# Fitting an antibody to a RelE family toxin

The surface this antibody Fv covers is part strand and part helix, with hydrophobic side chains set among arginines. It belongs to a type II toxin-antitoxin system RelE family toxin from Actinomycetes.

Target: MSRFELVRSTTFDKRIRQLDRQVQRRVLVALYELVQLPDPTARLKPLRHSKAGLWRLRVGDYRVIVSVQNSELTVIAIDVGHRSNIYD

Starting design: VH: QVQLVESGGGVVQPGRSLRLSCAASGFTISSYWMHWVRQAPGKGLEWVAVMYNDGGSADYVDSVKGRFTISRDNSKNTLYLQMNRLRAEDTAVYYCARPSYPGGRLRRFGSDFDMDVWGQGTTVTVSS VL: DIQMTQSPSSLSASVGDRVTITCRASQGISNYLGWYQQKPGKAPKRLIYASSKLQSGVPSRFSGSGSGTEFTLTISSVQPEDFVTYYCLQGFFFEGTFGGGTKVEIK

Predicted complex (target, then binder):
């Protein structure tokens, strides 16, 4: 059974550490559960415009931007932020 | 071949400072989340600090915040722990430790806290 | 903050006994728990990672189980070199938390 690995970018790591610890935990749990799926994109919404080719994961009021590398069986967490910041 | 060697421990009075060093060989220290872990005499292990691989970010256990500073010198492949305003309860063997994988890389079966490389420790004794 | 409660704090066993050590996390940590062995005067050594994966070179008498909040280290038949101290470590988040330790004593 195919299994994905989670890789985190430097940007993601910096931004997640700025969040409340409870939110940090919820985001990390969601990402770990995501990579347990045979197809991680089942829980993801594709992004449009300048971020076409990337995906987002909803975690309450927060959004995690990810890249799914099917050939490498890897999900890359690229960024995280409050949903209200996606328009700035 | 992969090795961590701590140094700089000693006996000091309360209120004084010490700087611990952790020399790394066989890997590039700046690629990893590097940790300090301590163990008071007759007590269990306590995580103390982590330095991230982003050039300056760090986190600390609450009891040392504001007193301890973790840092590194990439040209010397060496991690440091600057310990100021030392207290009797800081008496411990201090270990540096490295996880299995470089920072920013988290496998579903591994984490940046799965410390598989440890030094032999350096002893800090804080007494009057 | 995540608390790790390790039990028992000590136990006595004879060579050949089955030994079980438990860690409970105050919050769910998935399978992000490691088990470490520490001999007196030595640095810790990792036995188990990801709650149940045996580190290369560790004898098969060691096994780990559990997920979420309850985790167990089992030694199926304790050997003389196993009468040392064991720790769990949660590594779920940007903080590490060790359990309080379990000293396994002969007899």
């Amino acid at each position: 059974m195919s299994r994905f690995e989670l890789v985190r970018s430097t940007t993601f790591d910096k931004r997640i550490r700025q969040l409340d610890r409870q939110v940090q935990r919820r985001v990390l749990v969601a990402l770990y559960e995501l990579v347990q799926l045979p197809d991680p994109t089942a829980r993801l919404k594709p992004l449009r415009h300048s971020k076409a080719g990337l995906w987002r994961l909803r975690v309450g009021d927060y959004r995690v931007i990810v890249s799914v590398q099917n050939s490498e069986l890897t999900v890359i967490a690229i960024d995280v932020g409050h949903r209200s910041n996606i328009y700035d | 071949q992969v090795q961590l060697v701590e140094s700089g421990g000693g006996v000091v009075q309360p209120g004084r400072s010490l700087r611990l060093s952790c020399a790394a060989s066989g890997f590039t220290i700046s690629s990893y989340w590097m940790h300090w872990v301590r163990q008071a005499p007759g007590k269990g292990l306590e995580w103390v600090a982590v330095m991230y691989n982003d050039g300056g970010s760090a986190d600390y256990v609450d009891s040392v915040k504001g007193r301890f500073t973790i840092s590194r010198d990439n040209s010397k492949n060496t991690l440091y722990l600057q310990m100021n305003r030392l207290r009797a309860e800081d008496t411990a063997v201090y270990y540096c430790a490295r996880p299995s994988y470089p920072g920013g890389r988290l496998r579903r079966f591994g984490s940046d806290f799965d410390m598989d490389v440890w030094g032999q420790g350096t002893t800090v004794t804080v007494s009057s | 903050d995540i608390q790790m409660t390790q039990s028992p704090s000590s136990l006595s066993a004879s060579v050949g006994d089955r030994v079980t050590i438990t860690c409970r996390a105050s919050q769910g940590i998935s399978n992000y728990l490691g088990w470490y062995q520490q001999k007196p005067g030595k640095a810790p050594k990792r036995l188990i990672y990801a709650s149940s994966k045996l580190q290369s070179g560790v004898p098969s008498r060691f096994s780990g189980s559990g997920s979420g909040t309850e985790f167990t280290l089992t030694i199926s038949s304790v050997q003389p070199e196993d009468f040392v101290t064991y720790y769990c470590l949660q590594g779920f988040f940007f903080e590490g938390t060790f359990g309080g330790g379990t000293k396994v004593e002969i007899k």

The site includes strand residues E5 to S9 and helical residues between T10 and Y32. Antibody residues are marked VH or VL, while unmarked residues belong to the target. Numbering is sequential along each chain. All structures and effects here come from computation, with no experimental measurement.

## 1. What do VH G104S and VL F92D do?

Result: Predicted binding is about the same, so the starting design stays. In CDR-L3, aspartate keeps the phenylalanine's contact with target Y32, adding a hydrogen bond to it and a salt bridge to R25. VH S104 only grazes T10. The pose shifts and CDR-H3 gains backbone hydrogen bonds, yet these additions bring no net benefit.

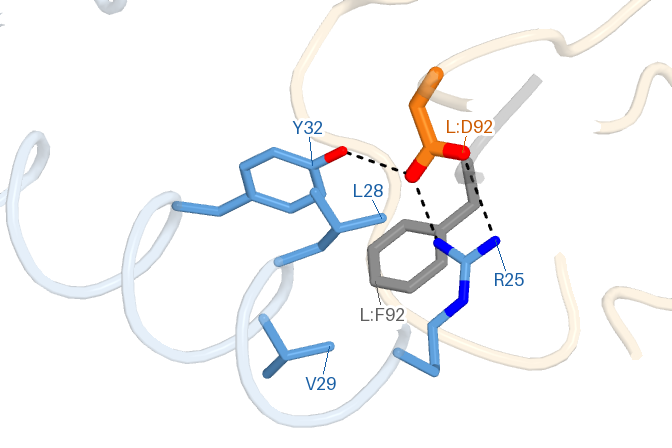
VL F92D, with the old side chain gray, the new one orange, and target R25, L28, V29 and Y32 blue. Only one of the repeated predictions is pictured each time, with dashes for its possible hydrogen bonds; the text counts only contacts that most of the models share.

## 2. How do VH G104F, VL F93I and VL F94K fare?

Result: The predicted effect is negative, and the variant is dropped. VL F94 lay against I16 and R17, whereas lysine puts a positive charge near R21. VL I93 keeps R25 but loses L28, and VH F104 just brushes T10. The pose shifts, and VL F92 leaves target Y32. Lost packing and charge repulsion are plausible causes.

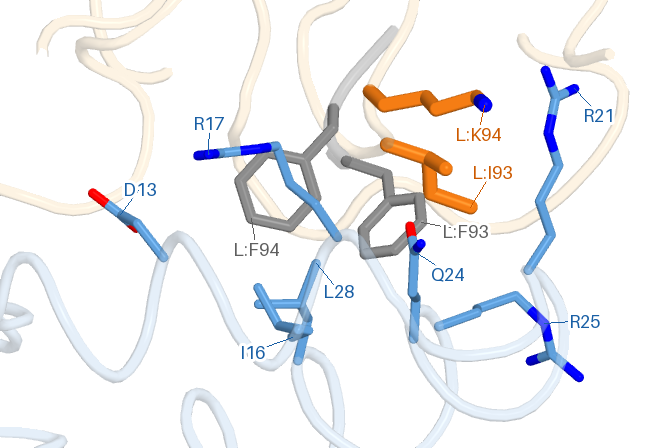
VL F94K and VL F93I, with target residues including I16, R17, R21, R25 and L28.

## 3. What about VH G104R alone?

Result: The predicted effect is neutral, so glycine stays. The arginine hardly reaches T10. Elsewhere, CDR-H3 gains backbone hydrogen bonds and a salt bridge to E5, leaving the lack of change unexplained.

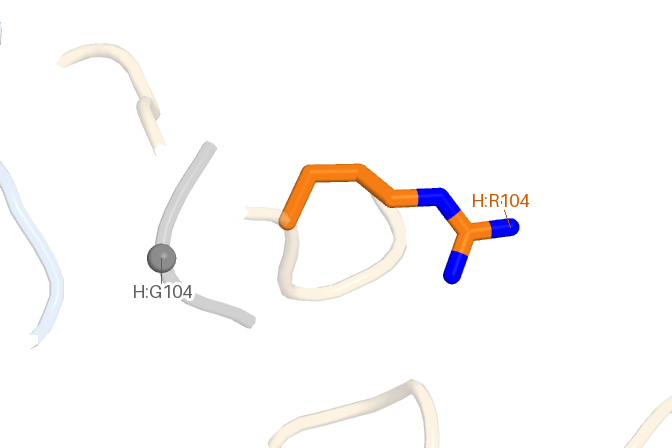
VH G104R, with the old binder laid onto the new pose.

## 4. What happens with VH L106P?

Result: The variant is predicted to bind about as well and is set aside. This CDR-H3 leucine skims V7 and R8, while proline rests against S9, apparently an even trade.

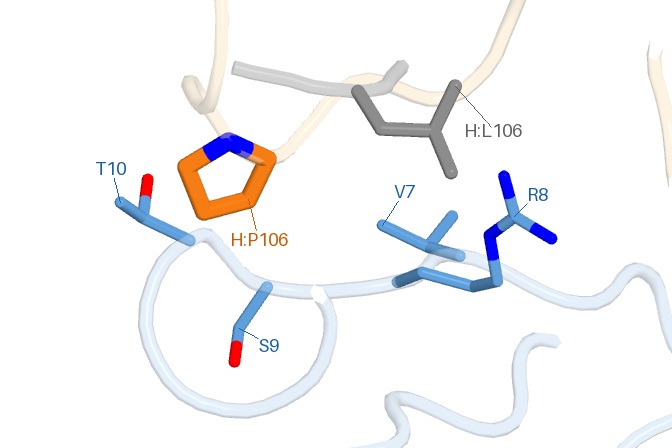
VH L106P beside target V7, R8, S9 and T10, with the old binder laid onto the new pose.

## 5. What do VH F109M and VL S30G change?

Result: This variant is predicted to bind better and becomes the best design so far. VH F109 had no consistent contact, but methionine nestles against L6 and R8 and forms a backbone hydrogen bond with L6. VH R105 and VH R107 also bond to the target backbone, and VL D1 pairs with R25. A flexible side chain may help CDR-H3 settle along the strand, though VL G30, grazing R3 and Y32 from CDR-L1, could contribute.

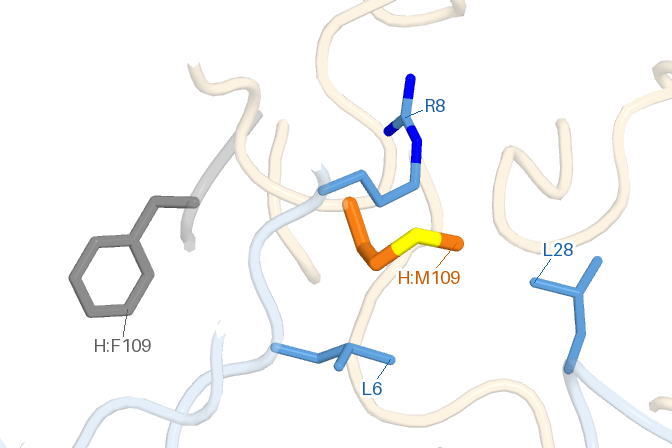
VH F109M beside target L6, R8 and L28, with the old binder laid onto the new pose.

## 6. How about VH W33A, VH S100A and VL E95M?

Result: Predicted binding holds level, and none is kept. Methionine gives up the CDR-L3 glutamate's salt bridges to R21 and R25, and neither alanine engages the target. Those bridges may be worth little overall, as is common where water competes for charged groups.

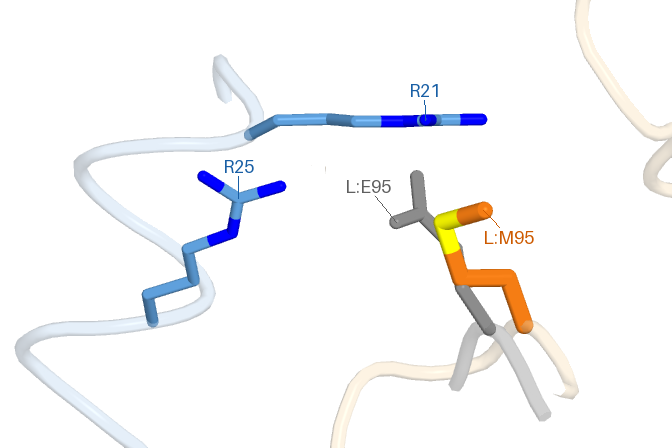
VL E95M beside target R21 and R25.

## 7. What follows from VH Y52Q, VH M109D and VL F94N?

Result: The predicted effect is strongly negative, and all three are discarded. VH D109 loses the methionine's hold on L6 and R8. VL N94 trades packing against R8, I16, R17 and L28 for a hydrogen bond to Q24, while VH Q52 still meets R17. CDR-H3 also loses contacts with T10 and I76. Small polar groups probably suit the surface around L6, I16 and L28 poorly, but no single replacement is isolated.

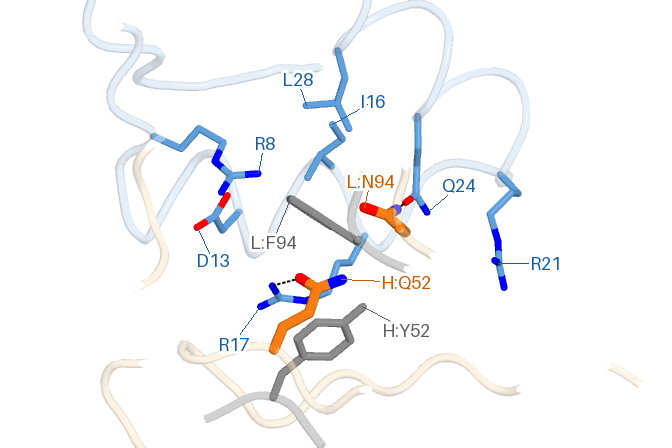
VL F94N and VH Y52Q, with target residues including R8, I16, R17, Q24 and L28.

## 8. What does VH R107Y do?

Result: Little changes in predicted binding, so arginine remains. Tyrosine removes a positive charge near R8 and lies against R8 and T10, but forfeits a salt bridge to D13. These effects may cancel, and the backbone hydrogen bond to R8 survives.

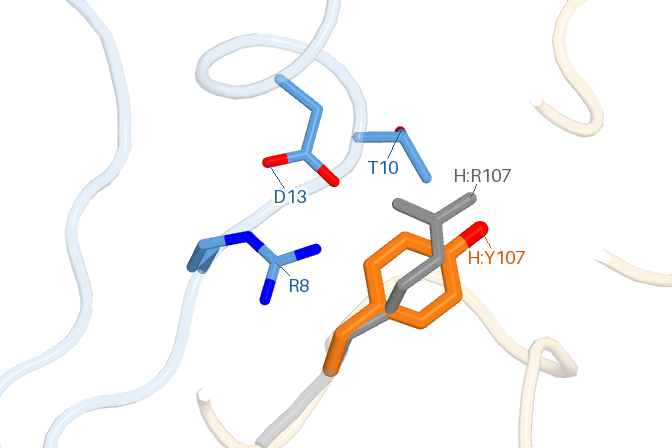
VH R107Y beside target R8, T10 and D13.

## 9. How does VL Y32V fare?

Result: The predicted effect is neutral, and tyrosine stays. This CDR-L1 ring only brushes L6, so there is probably little to lose when the shorter valine falls out of reach.

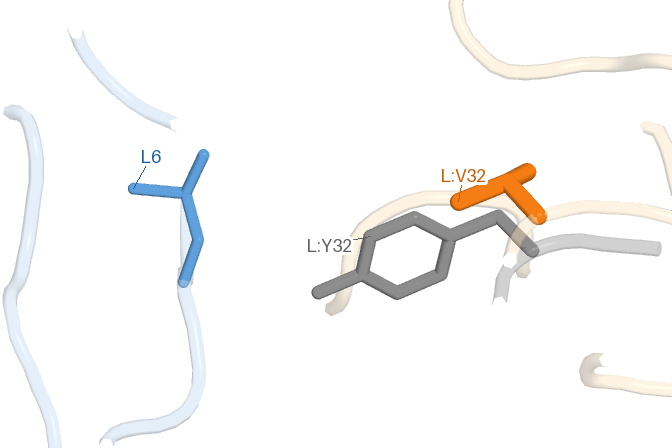
VL Y32V near target L6.

## 10. What happens with VH M109H?

Result: The predicted effect is positive, and histidine is carried forward. It preserves the methionine's packing and backbone bond to L6 while adding a hydrogen bond to R8. VL F92 also picks up V29. A compact ring that can both pack and hydrogen-bond seems well suited to a spot between a leucine and an arginine.

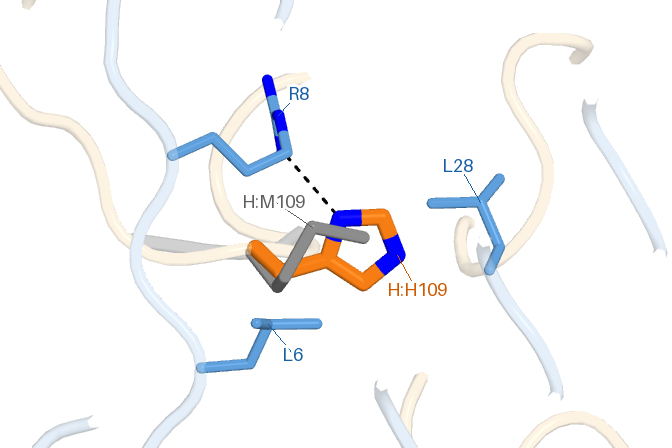
VH M109H beside target L6, R8 and L28.

## 11. What about VH G104D?

Result: The variant is predicted to bind far worse and is rejected. It gains a backbone hydrogen bond to T10, but other CDR-H3 contacts change: VH L106 leaves I76, VH R108 moves its packing from E5 to V7, and VH D112 sits near the like-charged D13. Serine and arginine were tolerated here in the starting design, so the added negative charge is a likelier cause than simply losing glycine.

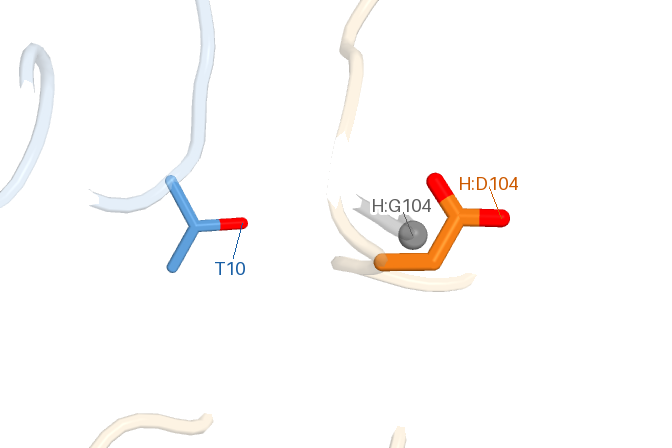
VH G104D beside target T10.

## 12. What do VH R105K, VL G30S and VL F92L do together?

Result: Their predicted effect is negative, leaving the best design so far unchanged. VL F92 covered L28, V29 and Y32, whereas leucine scarcely reaches L28. VH K105 retains the backbone bond to T10, and VL S30 rests against target Y32. The missing ring is the likeliest explanation, though it is not tested alone.

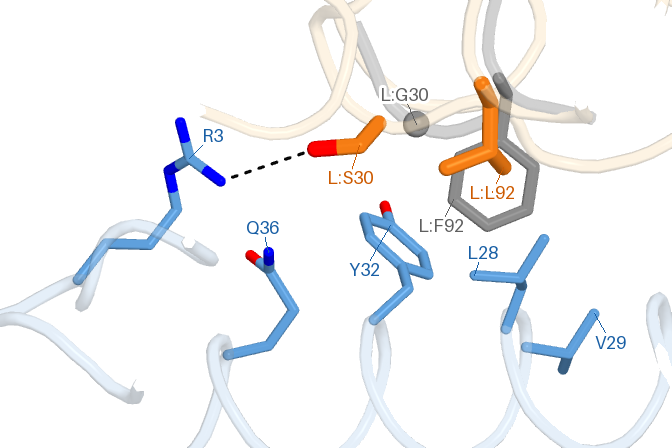
VL F92L and VL G30S with target R3, L28, V29, Y32 and Q36.

## 13. How does VH Y52W fare?

Result: With tryptophan, the design is predicted to bind better, and the replacement is kept. The CDR-H2 tyrosine lay against R17. The larger ring settles on D13, while VH S57 now contacts and hydrogen-bonds to R17. The gain may come from the loop engaging more of this helix.

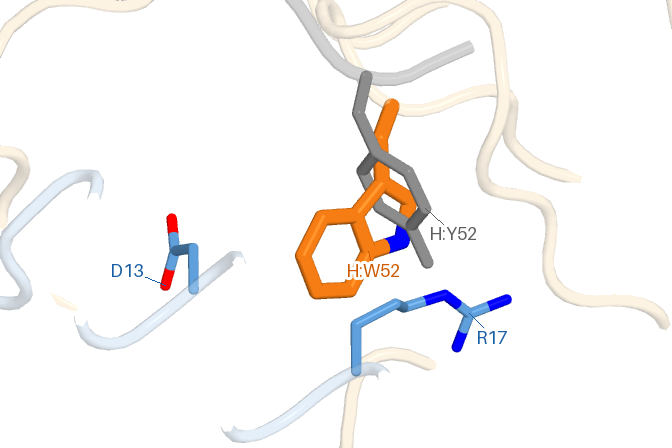
VH Y52W beside target D13 and R17.

## 14. What comes of VH A58T, VH R107Q and VH D112E?

Result: The predicted effect is positive, and all three join the best design so far. Glutamine keeps the backbone bond to R8 and, despite losing some packing, removes a like charge beside it. VH T58 preserves a backbone hydrogen bond to R17, and VH E112 preserves the salt bridge to R8. Reduced repulsion may help, but uncharged tyrosine brought no gain at VH 107, so the other replacements may matter too.

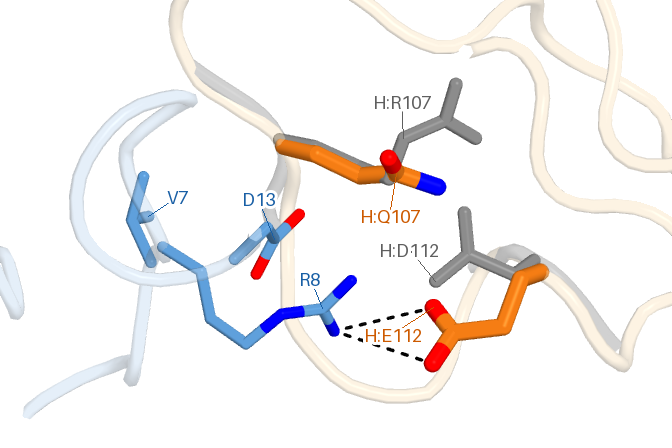
VH R107Q and VH D112E beside target V7, R8 and D13.

## 15. What do VH W33F, VH D59S and VH L106F change?

Result: Predicted binding is much the same, and none is adopted. VH S59 swaps a salt bridge with R17 for a hydrogen bond, and VH G104 loses its bond to T10. VH F106 covers V7, S9 and I76 as leucine did, while VH F33 stays peripheral. Broadly similar contacts may explain the tie.

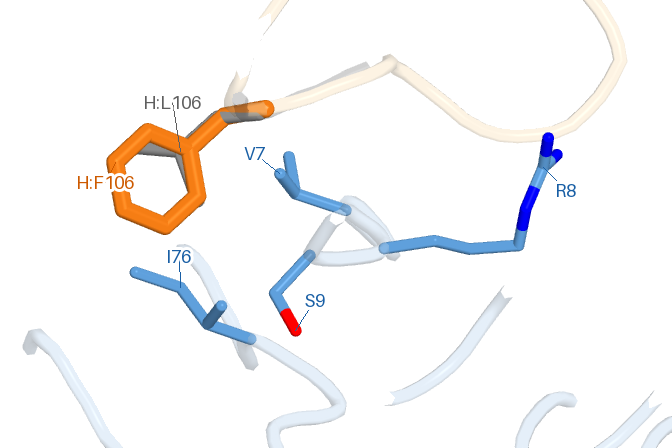
VH L106F beside target V7, R8, S9 and I76.

## What this target wants from a binder

Variant 14 is the overall best and is predicted to bind far better than the start. It carries VH Y52W, VH A58T, VH R107Q, VH F109H, VH D112E and VL S30G.

Final design: VH: QVQLVESGGGVVQPGRSLRLSCAASGFTISSYWMHWVRQAPGKGLEWVAVMWNDGGSTDYVDSVKGRFTISRDNSKNTLYLQMNRLRAEDTAVYYCARPSYPGGRLQRHGSEFDMDVWGQGTTVTVSS VL: DIQMTQSPSSLSASVGDRVTITCRASQGIGNYLGWYQQKPGKAPKRLIYASSKLQSGVPSRFSGSGSGTEFTLTISSVQPEDFVTYYCLQGFFFEGTFGGGTKVEIK

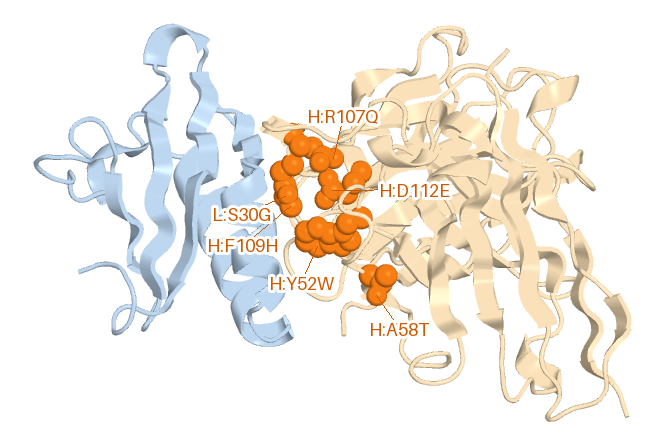
The final complex, with the target pale blue, the binder pale orange and side chains that differ from the start as orange spheres.

The predictions favor a CDR-H3 that runs along the target strand, with the backbones of VH 105, 107 and 109 bonded to T10, R8 and L6. Histidine does best among the residues tried at VH 109, combining packing with a hydrogen bond to R8. The best model supports it with a hydrophobic VH 106, an uncharged VH 107 and an acidic VH 112.

On the helices, the predictions favor tryptophan at VH 52, over D13 and R17, with polar neighbors bonding to R17. They also favor keeping the phenylalanines at VL 92 to 94 against I16, L28, V29 and Y32, although one variant tolerates aspartate at VL 92.

The clearest replacement to avoid is aspartate at VH 104. Combined variants also caution against aspartate at VH 109, lysine or asparagine at VL 94, and leucine at VL 92. Despite the target's many arginines, no variant that adds an acidic residue is predicted to bind better.